# Mutating a nanobody against LYR motif-containing protein 4

The target is LYR motif-containing protein 4 from ray-finned fish (Actinopterygii).

Target sequence: MAASSRTQVISLYRMMLMESKKFPSYNYRTYALRRVRDAFRANRTEKDPKTVERLMVEGRQTLALIQRQ

Starting nanobody, numbered sequentially along the chain: QVQLQESGGGLVQAGGSLRLSCAASGRTSSIYDMGWFRQAPGKEREFVATVRWRAGYTVYADFVKGRFTLSRDNAKNMVYLQMNSLKPEDTAVYYCGAIRNVFGMFEEGEYDYWGQGTQVTVSS

A model of the two together, with the target as the first chain:
């Protein structure tokens, strides 16, 4: 994974954490934060460019849904 | 690529209990979460509960208030929704759903696969 791609992944991760912290329900907030952390950890070593691109698209889609709430 | 089949719906008296089952088949290795939504007539589908398939931790909608318990059986690719202290307001079609998106949480639009639904009717 290229350095700029890794930077984009970290940026998406941080934005998803920021939005997840805004859930007013403790249960929803706790679940959301765990999901984001686990997803980042599971994909930190992913090197296949097609897989990385798919994950970025999926993450941006989820981020947009959270922000629209 | 993934098929979901619900069972266990029916008619039950208020205060009673019912256990819903959902069986997943097909390419189940692509699933990150499985859970339940419900839809009463004239209403939008609403989130009930979901479980992170591999890790086993769950989240429930606020209206559940401890009345429902979601569990899983990884060996059988099953999730179960144990519903206790049922109220007439719980009357709905209950849908099993599954998420392929590793970042998906509890929004209806994030669920990629759905079952046919099973009717739960709670009489007063």
């Amino acid at each position: 994974m290229a350095a700029s791609s890794r930077t984009q992944v970290i940026s998406l991760y941080r934005m998803m954490l920021m939005e997840s912290k805004k859930f007013p329900s403790y249960n929803y907030r706790t679940y959301a934060l765990r999901r984001v952390r686990d997803a980042f950890r599971a994909n930190r070593t992913e090197k296949d460019p097609k897989t990385v691109e798919r994950l970025m698209v999926e993450g941006r889609q989820t981020l947009a849904l959270i922000q629209r709430q | 690529q993934v098929q979901l089949q619900e069972s266990g719906g029916g008619l039950v008296q208020a205060g009673g209990s019912l256990r819903l089952s959902c069986a997943a088949s097909g390419r189940t290795s692509s699933i990150y979460d499985m859970g339940w939504f419900r839809q009463a007539p004239g209403k939008e589908r609403e989130f009930v509960a979901t479980v992170r398939w591999r890790a086993g931790y769950t989240v429930y909608a606020d209206f559940v208030k401890g009345r429902f318990t979601l569990s899983r059986d990884n060996a059988k690719n099953m999730v179960y929704l144990q519903m206790n202290s049922l109220k007439p307001e719980d009357t709905a079609v209950y849908y099993c759903g599954a998420i392929r998106n590793v970042f998906g949480m509890f929004e209806e639009g994030e669920y990629d696969y759905w079952g046919q639904g099973t009717q739960v009717t709670v009489s007063s």

Every structure and binding effect described here is a computed prediction, and none has been measured.

## Step 1: Binder positions 57 and 103

In which direction does Tyr57→Glu + Phe103→His push binding?

Prediction: Sharply downward, so the starting design remains the baseline.

The binder's Tyr57, in CDR2, lies against target Tyr31, Arg34 and Arg35. Its Phe103, in CDR3, nestles among target Met16, Ala39, Glu58, Gly59 and Thr62. The variant has no reliable pose. Both replacements are more polar and probably supply less nonpolar surface, though their effects cannot be separated.

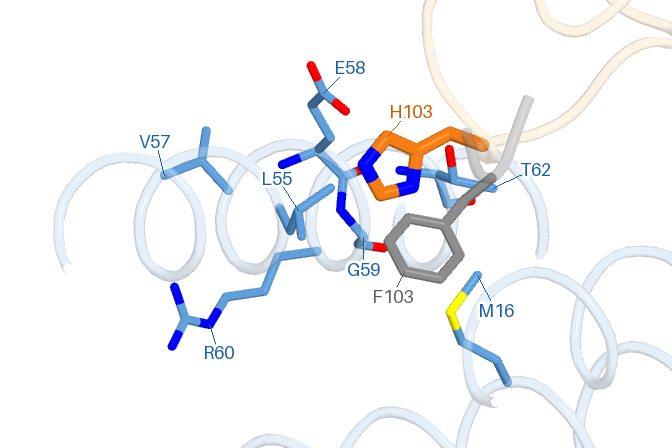
Phe103→His laid onto the baseline pose near target Met16, Glu58, Gly59 and Thr62, with the old side chain gray, the new one orange and target residues blue. Each close-up shows one of several predicted models, with close polar atoms joined by dashes; the discussion ignores those that don't recur across predictions.

## Step 2: Binder positions 33 and 103

Does Asp33→Ile + Phe103→Val make the binder–target association less stable?

Prediction: Yes, much less stable. The baseline stays.

Asp33, in CDR1, forms a salt bridge with target Arg35 and a hydrogen bond with target Tyr31. An isoleucine side chain can do neither, and valine is probably too short to fill the space Phe103 occupies. No trustworthy pose emerges to test either explanation.

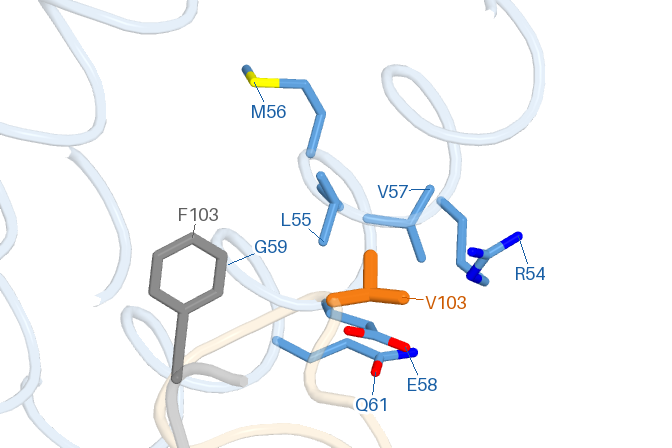
Phe103→Val laid onto the baseline pose near target Leu55, Glu58 and Gly59.

## Step 3: Binder positions 33 and 57

What would you expect Asp33→Trp + Tyr57→Val to do to binding strength, if anything?

Prediction: Probably weaken it greatly. The baseline is unchanged.

The variant cannot be placed with confidence. Tryptophan removes the negative charge facing target Arg35, while valine removes the ring covering target Tyr31 and Arg34. Either loss could be responsible.

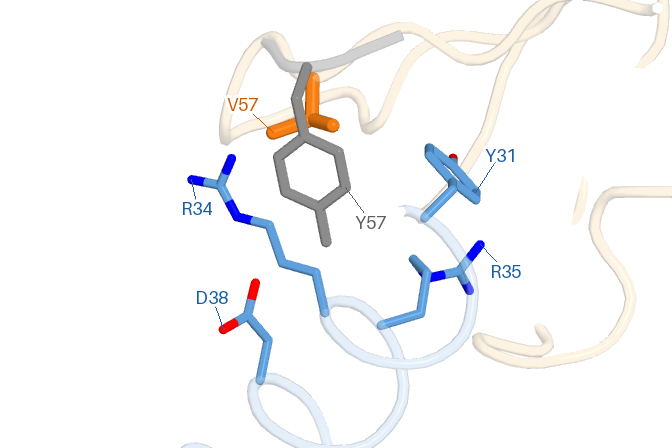
Tyr57→Val laid onto the baseline pose beside target Tyr31, Arg34, Arg35 and Asp38.

## Step 4: Binder positions 50 and 59

Is binding lower or higher after Thr50→Ser + Val59→Ile?

Prediction: Higher. This variant becomes the baseline.

Both positions are in CDR2. Ser50 gives up threonine's contact with target Tyr31, while Ile59 meets target Asn27, Tyr28 and Tyr31 as valine did, but with an extra carbon. Nearby, the binder's Tyr60 backbone and Asp62 gain hydrogen bonds to target Asn27, and its Asp33 loses the one to Tyr31. A snugger fit is plausible, although this step alone cannot credit either mutation.

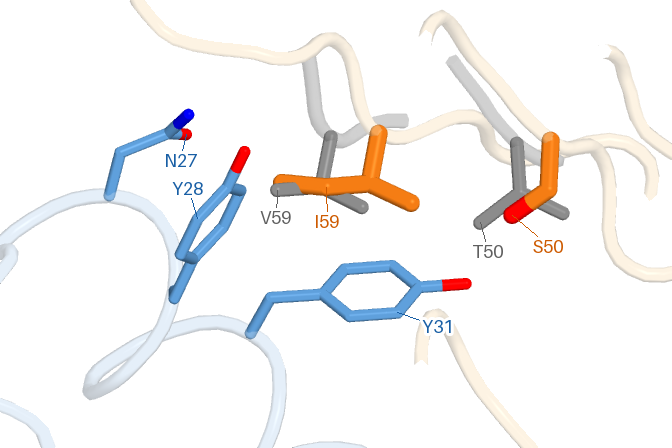
Val59→Ile and Thr50→Ser beside target Asn27, Tyr28 and Tyr31.

## Step 5: Binder positions 32 and 106

How would you rate Tyr32→Phe + Phe106→Ile as a change to binding?

Prediction: Very harmful, most likely. Neither mutation is kept.

Tyr32, in CDR1, only grazes target Arg54. Phe106, in CDR3, sits in an aromatic cluster with target Phe23, Tyr28 and Tyr31. Losing that ring is the likelier cause, but the mutations come together and the variant's pose is too uncertain to interpret.

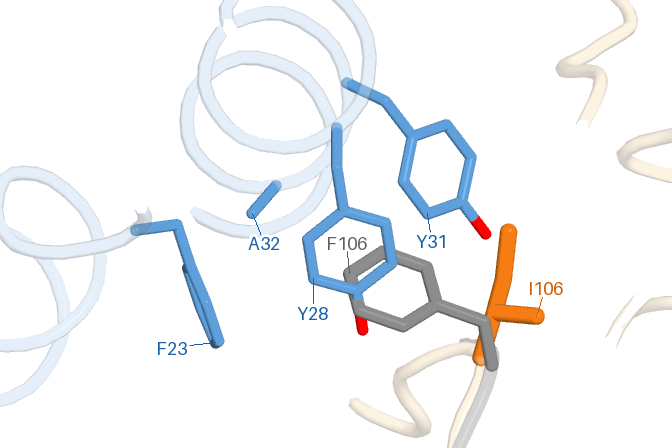
Phe106→Ile among target Phe23, Tyr28, Tyr31 and Ala32.

## Step 6: Binder position 105

Is binding better after Met105→Leu, or not?

Prediction: It is worse, so Met105 stays in the baseline.

This CDR3 methionine rests on target Tyr31, Ala32 and Arg35. Leucine keeps those partners and also reaches target Thr62 and Ile66, so the contacts do not explain the decline. Touching more of the target need not mean fitting it better.

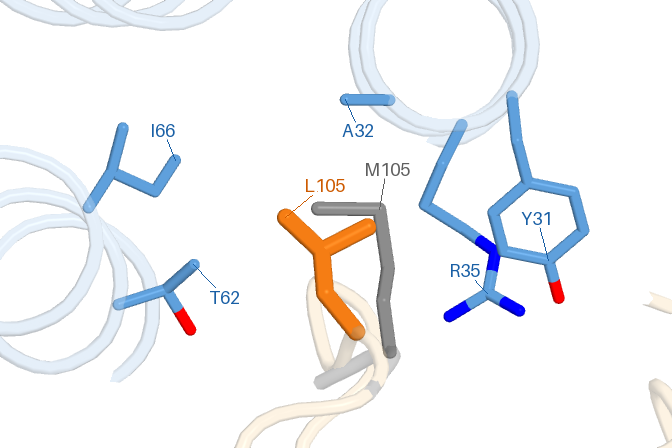
Met105→Leu among target Tyr31, Ala32, Arg35, Thr62 and Ile66.

## Step 7: Binder position 52

In which direction does Arg52→Tyr push binding?

Prediction: Nowhere much; it stays about level. The baseline keeps Arg52.

In CDR2, Arg52 lies against target Arg35, putting two positive charges close together. Tyrosine preserves the contact without the repulsion, and the binder's Val102 backbone gains a hydrogen bond to Arg35. Meanwhile, binder Met105 trades target Tyr31 for Ile66. These sensible-looking changes bring no clear net gain.

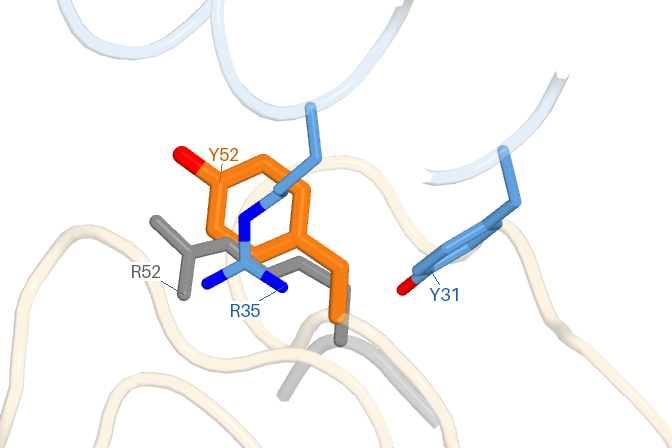
Arg52→Tyr beside target Tyr31 and Arg35.

## Step 8: Binder positions 32 and 106

Does Tyr32→Asn + Phe106→Ile make the association less stable?

Prediction: Yes, it becomes less stable. The baseline holds.

Asn32 makes no lasting contact. Ile106 still touches target Tyr28 and Tyr31 but misses Phe23, and the binder's Asp62 loses its hydrogen bonds to target Ser25 and Asn27. Together with step 5, this suggests that the aromatic cluster prefers a ring at 106, although Tyr32 changes both times.

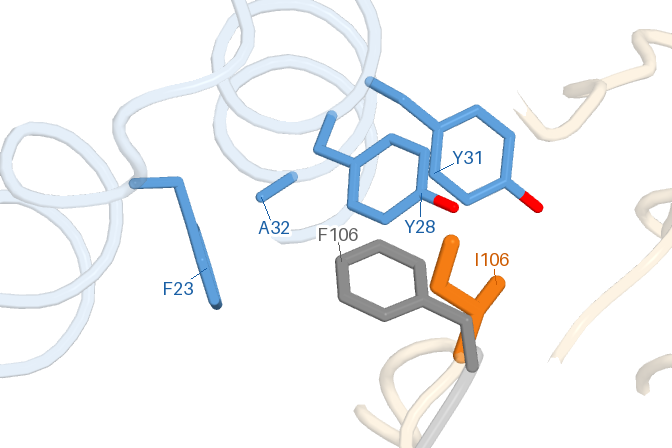
Phe106→Ile with target Phe23, Tyr28, Tyr31 and Ala32.

## Step 9: Binder position 59

What, if anything, would you expect Ile59→Val to do to binding strength?

Prediction: Probably weaken it. Ile59 is retained.

Valine touches the same target residues, Asn27, Tyr28 and Tyr31. However, the hydrogen bonds from binder Tyr60 and Asp62 to Asn27 disappear, while binder Asp33 regains its bond to Tyr31. Because Ser50 stays in place, this reversal isolates a benefit from Ile59, whose extra carbon may help seat the neighboring framework.

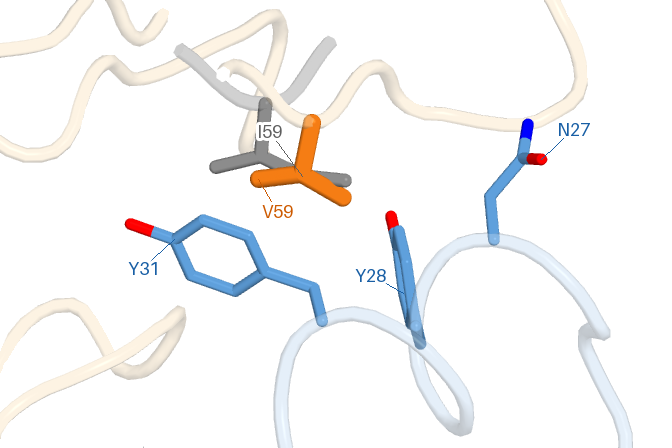
Ile59→Val against target Asn27, Tyr28 and Tyr31.

## Step 10: Binder positions 59 and 100

Is binding lower or higher after Ile59→Leu + Arg100→Tyr?

Prediction: Far lower. The baseline is unchanged.

Leucine matches isoleucine in size but branches farther from the backbone, which may fit poorly against target Tyr28 and Tyr31. Arg100 only brushes target Glu58, yet it could provide charge attraction or shape CDR3. Without a dependable pose, both explanations remain open.

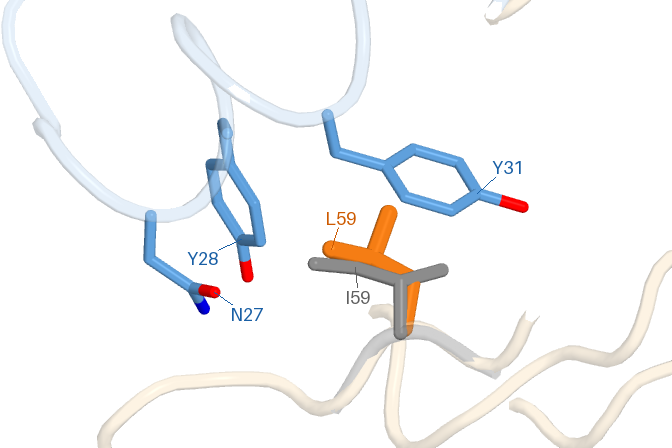
Ile59→Leu laid onto the baseline pose near target Asn27, Tyr28 and Tyr31.

## Step 11: Binder positions 52 and 105

How would you rate Arg52→Tyr + Met105→Leu as a change to binding?

Prediction: Beneficial, most likely. Both mutations enter the baseline.

Tyr52 lies on target Arg35 without arginine's like charge, and Leu105 extends methionine's contacts to target Thr62 and Ile66. The binder's Tyr57 gains contact with target Asp38, and its Val102 backbone bonds to Arg35.

Separately, these mutations are predicted to be neutral and harmful, so the gain belongs to the pair. Both touch Arg35, and leucine may fit well only once the neighboring repulsion is gone.

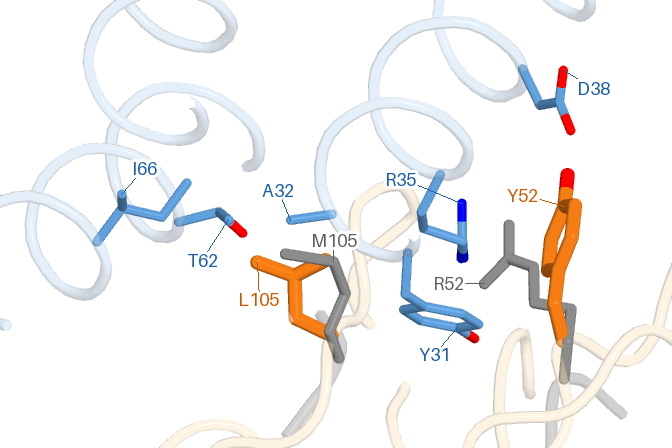
Met105→Leu and Arg52→Tyr with target Tyr31, Ala32, Arg35, Asp38, Thr62 and Ile66.

## Step 12: Binder positions 52 and 110

Is binding better after Tyr52→Trp + Glu110→Ala, or not?

Prediction: No, it is worse. The baseline stays.

Trp52 reaches target Asp38 as well as Arg35, but binder Tyr57 loses its packing and hydrogen bond with Asp38, suggesting that the larger ring crowds its neighbor. The backbone bond from binder Gly104 to Arg35 gives way to one from Phe103. In CDR3, Ala110 scarcely reaches target Leu65, which glutamate rested on. Either mutation could contribute.

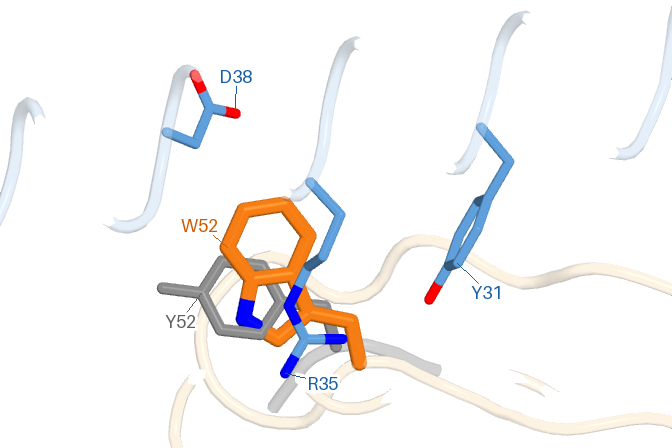
Tyr52→Trp beside target Tyr31, Arg35 and Asp38.

## Step 13: Binder positions 104 and 107

In which direction does Gly104→Asp + Glu107→Ser push binding?

Prediction: Steeply downward. Neither mutation is carried forward.

Gly104, in CDR3, hydrogen-bonds to target Arg35 through its backbone. Aspartate might seem a natural partner for arginine, but glycine permits tight turns and close approaches that a side chain can obstruct. Serine also shortens the side chain that bonds to target Gln69. With no credible pose, these remain guesses.

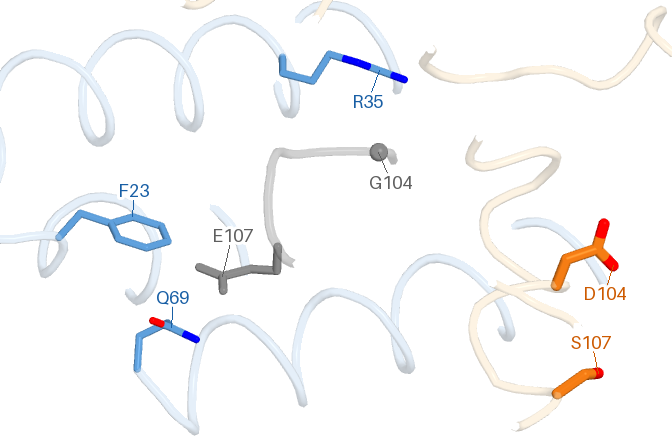
Glu107→Ser and Gly104→Asp laid onto the baseline pose near target Phe23, Arg35 and Gln69.

## Step 14: Binder positions 52 and 105

Does Tyr52→Lys + Leu105→Tyr make the association less stable?

Prediction: Yes, far less stable. The baseline keeps Tyr52 and Leu105.

Lysine puts a positive charge back near target Arg35 without the packing that arginine or tyrosine provides. Tyr105 leaves target Tyr31, Ala32 and Arg35 and turns toward Phe23 and Leu65, bonding to the Leu65 backbone. Binder Val102 also loses its contact with target Leu55 and its backbone bond to Glu58. Repulsion and an oversized ring may both play a part.

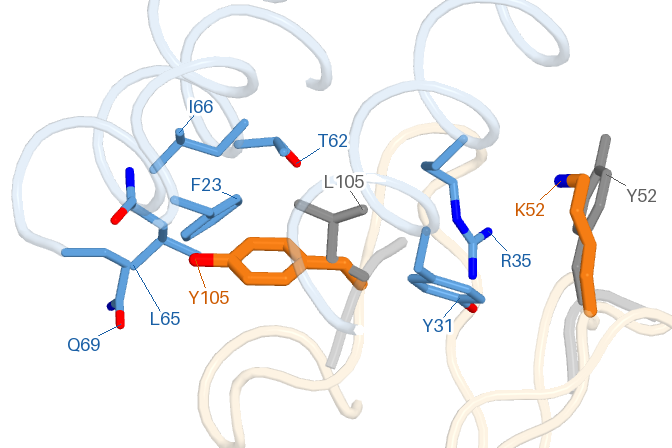
Leu105→Tyr and Tyr52→Lys with target Phe23, Tyr31, Arg35, Thr62, Leu65 and Ile66.

## Step 15: Binder position 107

What would you expect Glu107→Leu to do to binding strength, if anything?

Prediction: Probably strengthen it. Leu107 joins the baseline.

Glutamate touches and hydrogen-bonds to target Gln69. Leucine gives up that bond but keeps the contact and adds target Phe23, Leu65 and Ile66. Covering this hydrophobic patch appears to be worth more than the hydrogen bond, even though binder Leu105 slips away from target Tyr31.

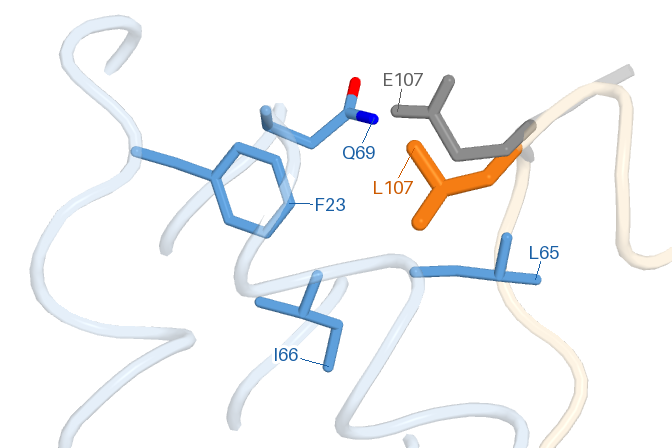
Glu107→Leu among target Phe23, Leu65, Ile66 and Gln69.

## Step 16: Binder positions 57 and 58

Is binding lower or higher after Tyr57→Gln + Thr58→Leu?

Prediction: Much lower. The baseline stands.

Tyr57 covers target Tyr31, Arg34 and Asp38 and hydrogen-bonds to Asp38, whereas its CDR2 neighbor Thr58 only skims Tyr31. Neither replacement holds a stable contact. The backbone bonds from binder Tyr60 and Asp62 to target Asn27 and Tyr28 also vanish, suggesting that this edge of the interface loosens.

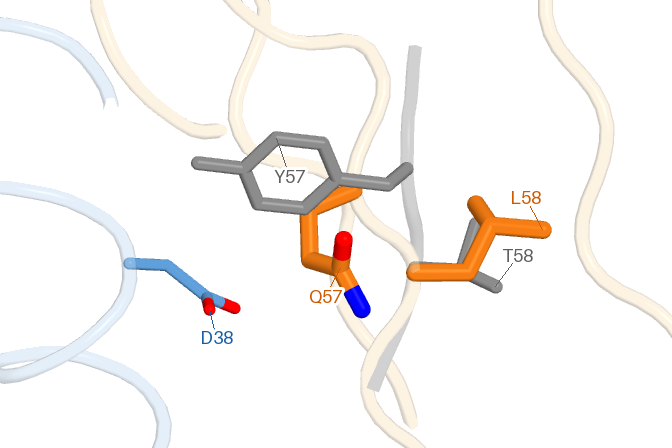
Tyr57→Gln and Thr58→Leu near target Asp38, with the old binder laid onto the new pose.

## Step 17: Binder positions 57 and 108

How would you rate Tyr57→Gln + Glu108→Thr as a change to binding?

Prediction: Very harmful, most likely. Neither mutation is adopted.

Here Gln57 touches target Tyr31 and hydrogen-bonds to Thr30 and Arg34, but misses Asp38. In CDR3, Thr108 reaches target Leu65 and Gln69, where glutamate had no regular partner. Yet binder Ile59 loses target Tyr28, and the Tyr60 and Asp62 backbone bonds disappear again. The mutation shared with step 16, Tyr57→Gln, is the likelier cause, though it is never tested alone.

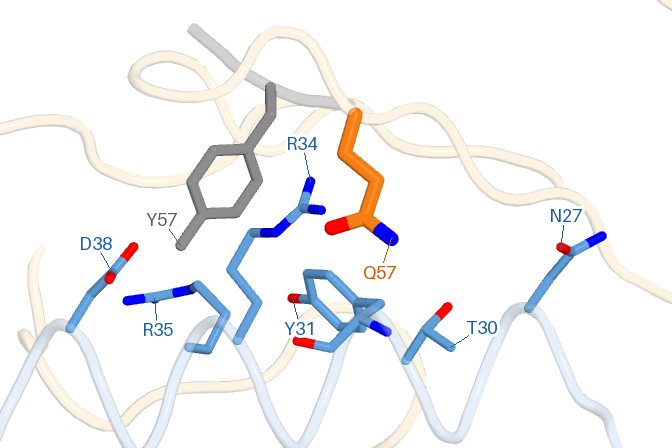
Tyr57→Gln among target Asn27, Thr30, Tyr31, Arg34, Arg35 and Asp38.

## The resulting design and what the target wants

The best design comes from step 15 and carries Thr50→Ser + Arg52→Tyr + Val59→Ile + Met105→Leu + Glu107→Leu. It is predicted to bind far better than the start, with a confidently modelled interface.

Final sequence: QVQLQESGGGLVQAGGSLRLSCAASGRTSSIYDMGWFRQAPGKEREFVASVYWRAGYTIYADFVKGRFTLSRDNAKNMVYLQMNSLKPEDTAVYYCGAIRNVFGLFLEGEYDYWGQGTQVTVSS

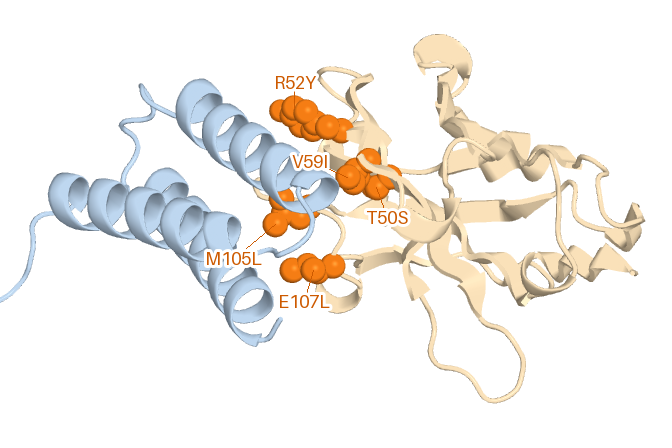
The final complex, with the target pale blue, the binder pale orange and side chains that differ from the start shown as orange spheres.

The predictions favor a largely hydrophobic CDR3 laid across the target's helices. The binder's Phe103 fills the site around target Met16, Ala39, Phe40 and Gly59, and its Phe106 joins target Phe23, Tyr28 and Tyr31. Leucine suits position 107, where it covers target Phe23, Leu65 and Ile66.

Around target Arg35, they favor a negative charge from binder Asp33, backbone hydrogen bonds from Val102 and Gly104, and Tyr52 paired with Leu105. In CDR2, they favor tyrosine at 57, against target Tyr31, Arg34 and Asp38, and isoleucine at 59, against target Asn27, Tyr28 and Tyr31.

The predictions argue against losing the binder's rings at 57, 103 or 106, removing Asp33, adding a side chain at 104, or placing lysine or tryptophan at 52 or tyrosine at 105. These warnings come from paired mutations, so each is tentative. The support for Ile59 and Leu107 is firmer, because single mutations isolate their predicted benefit.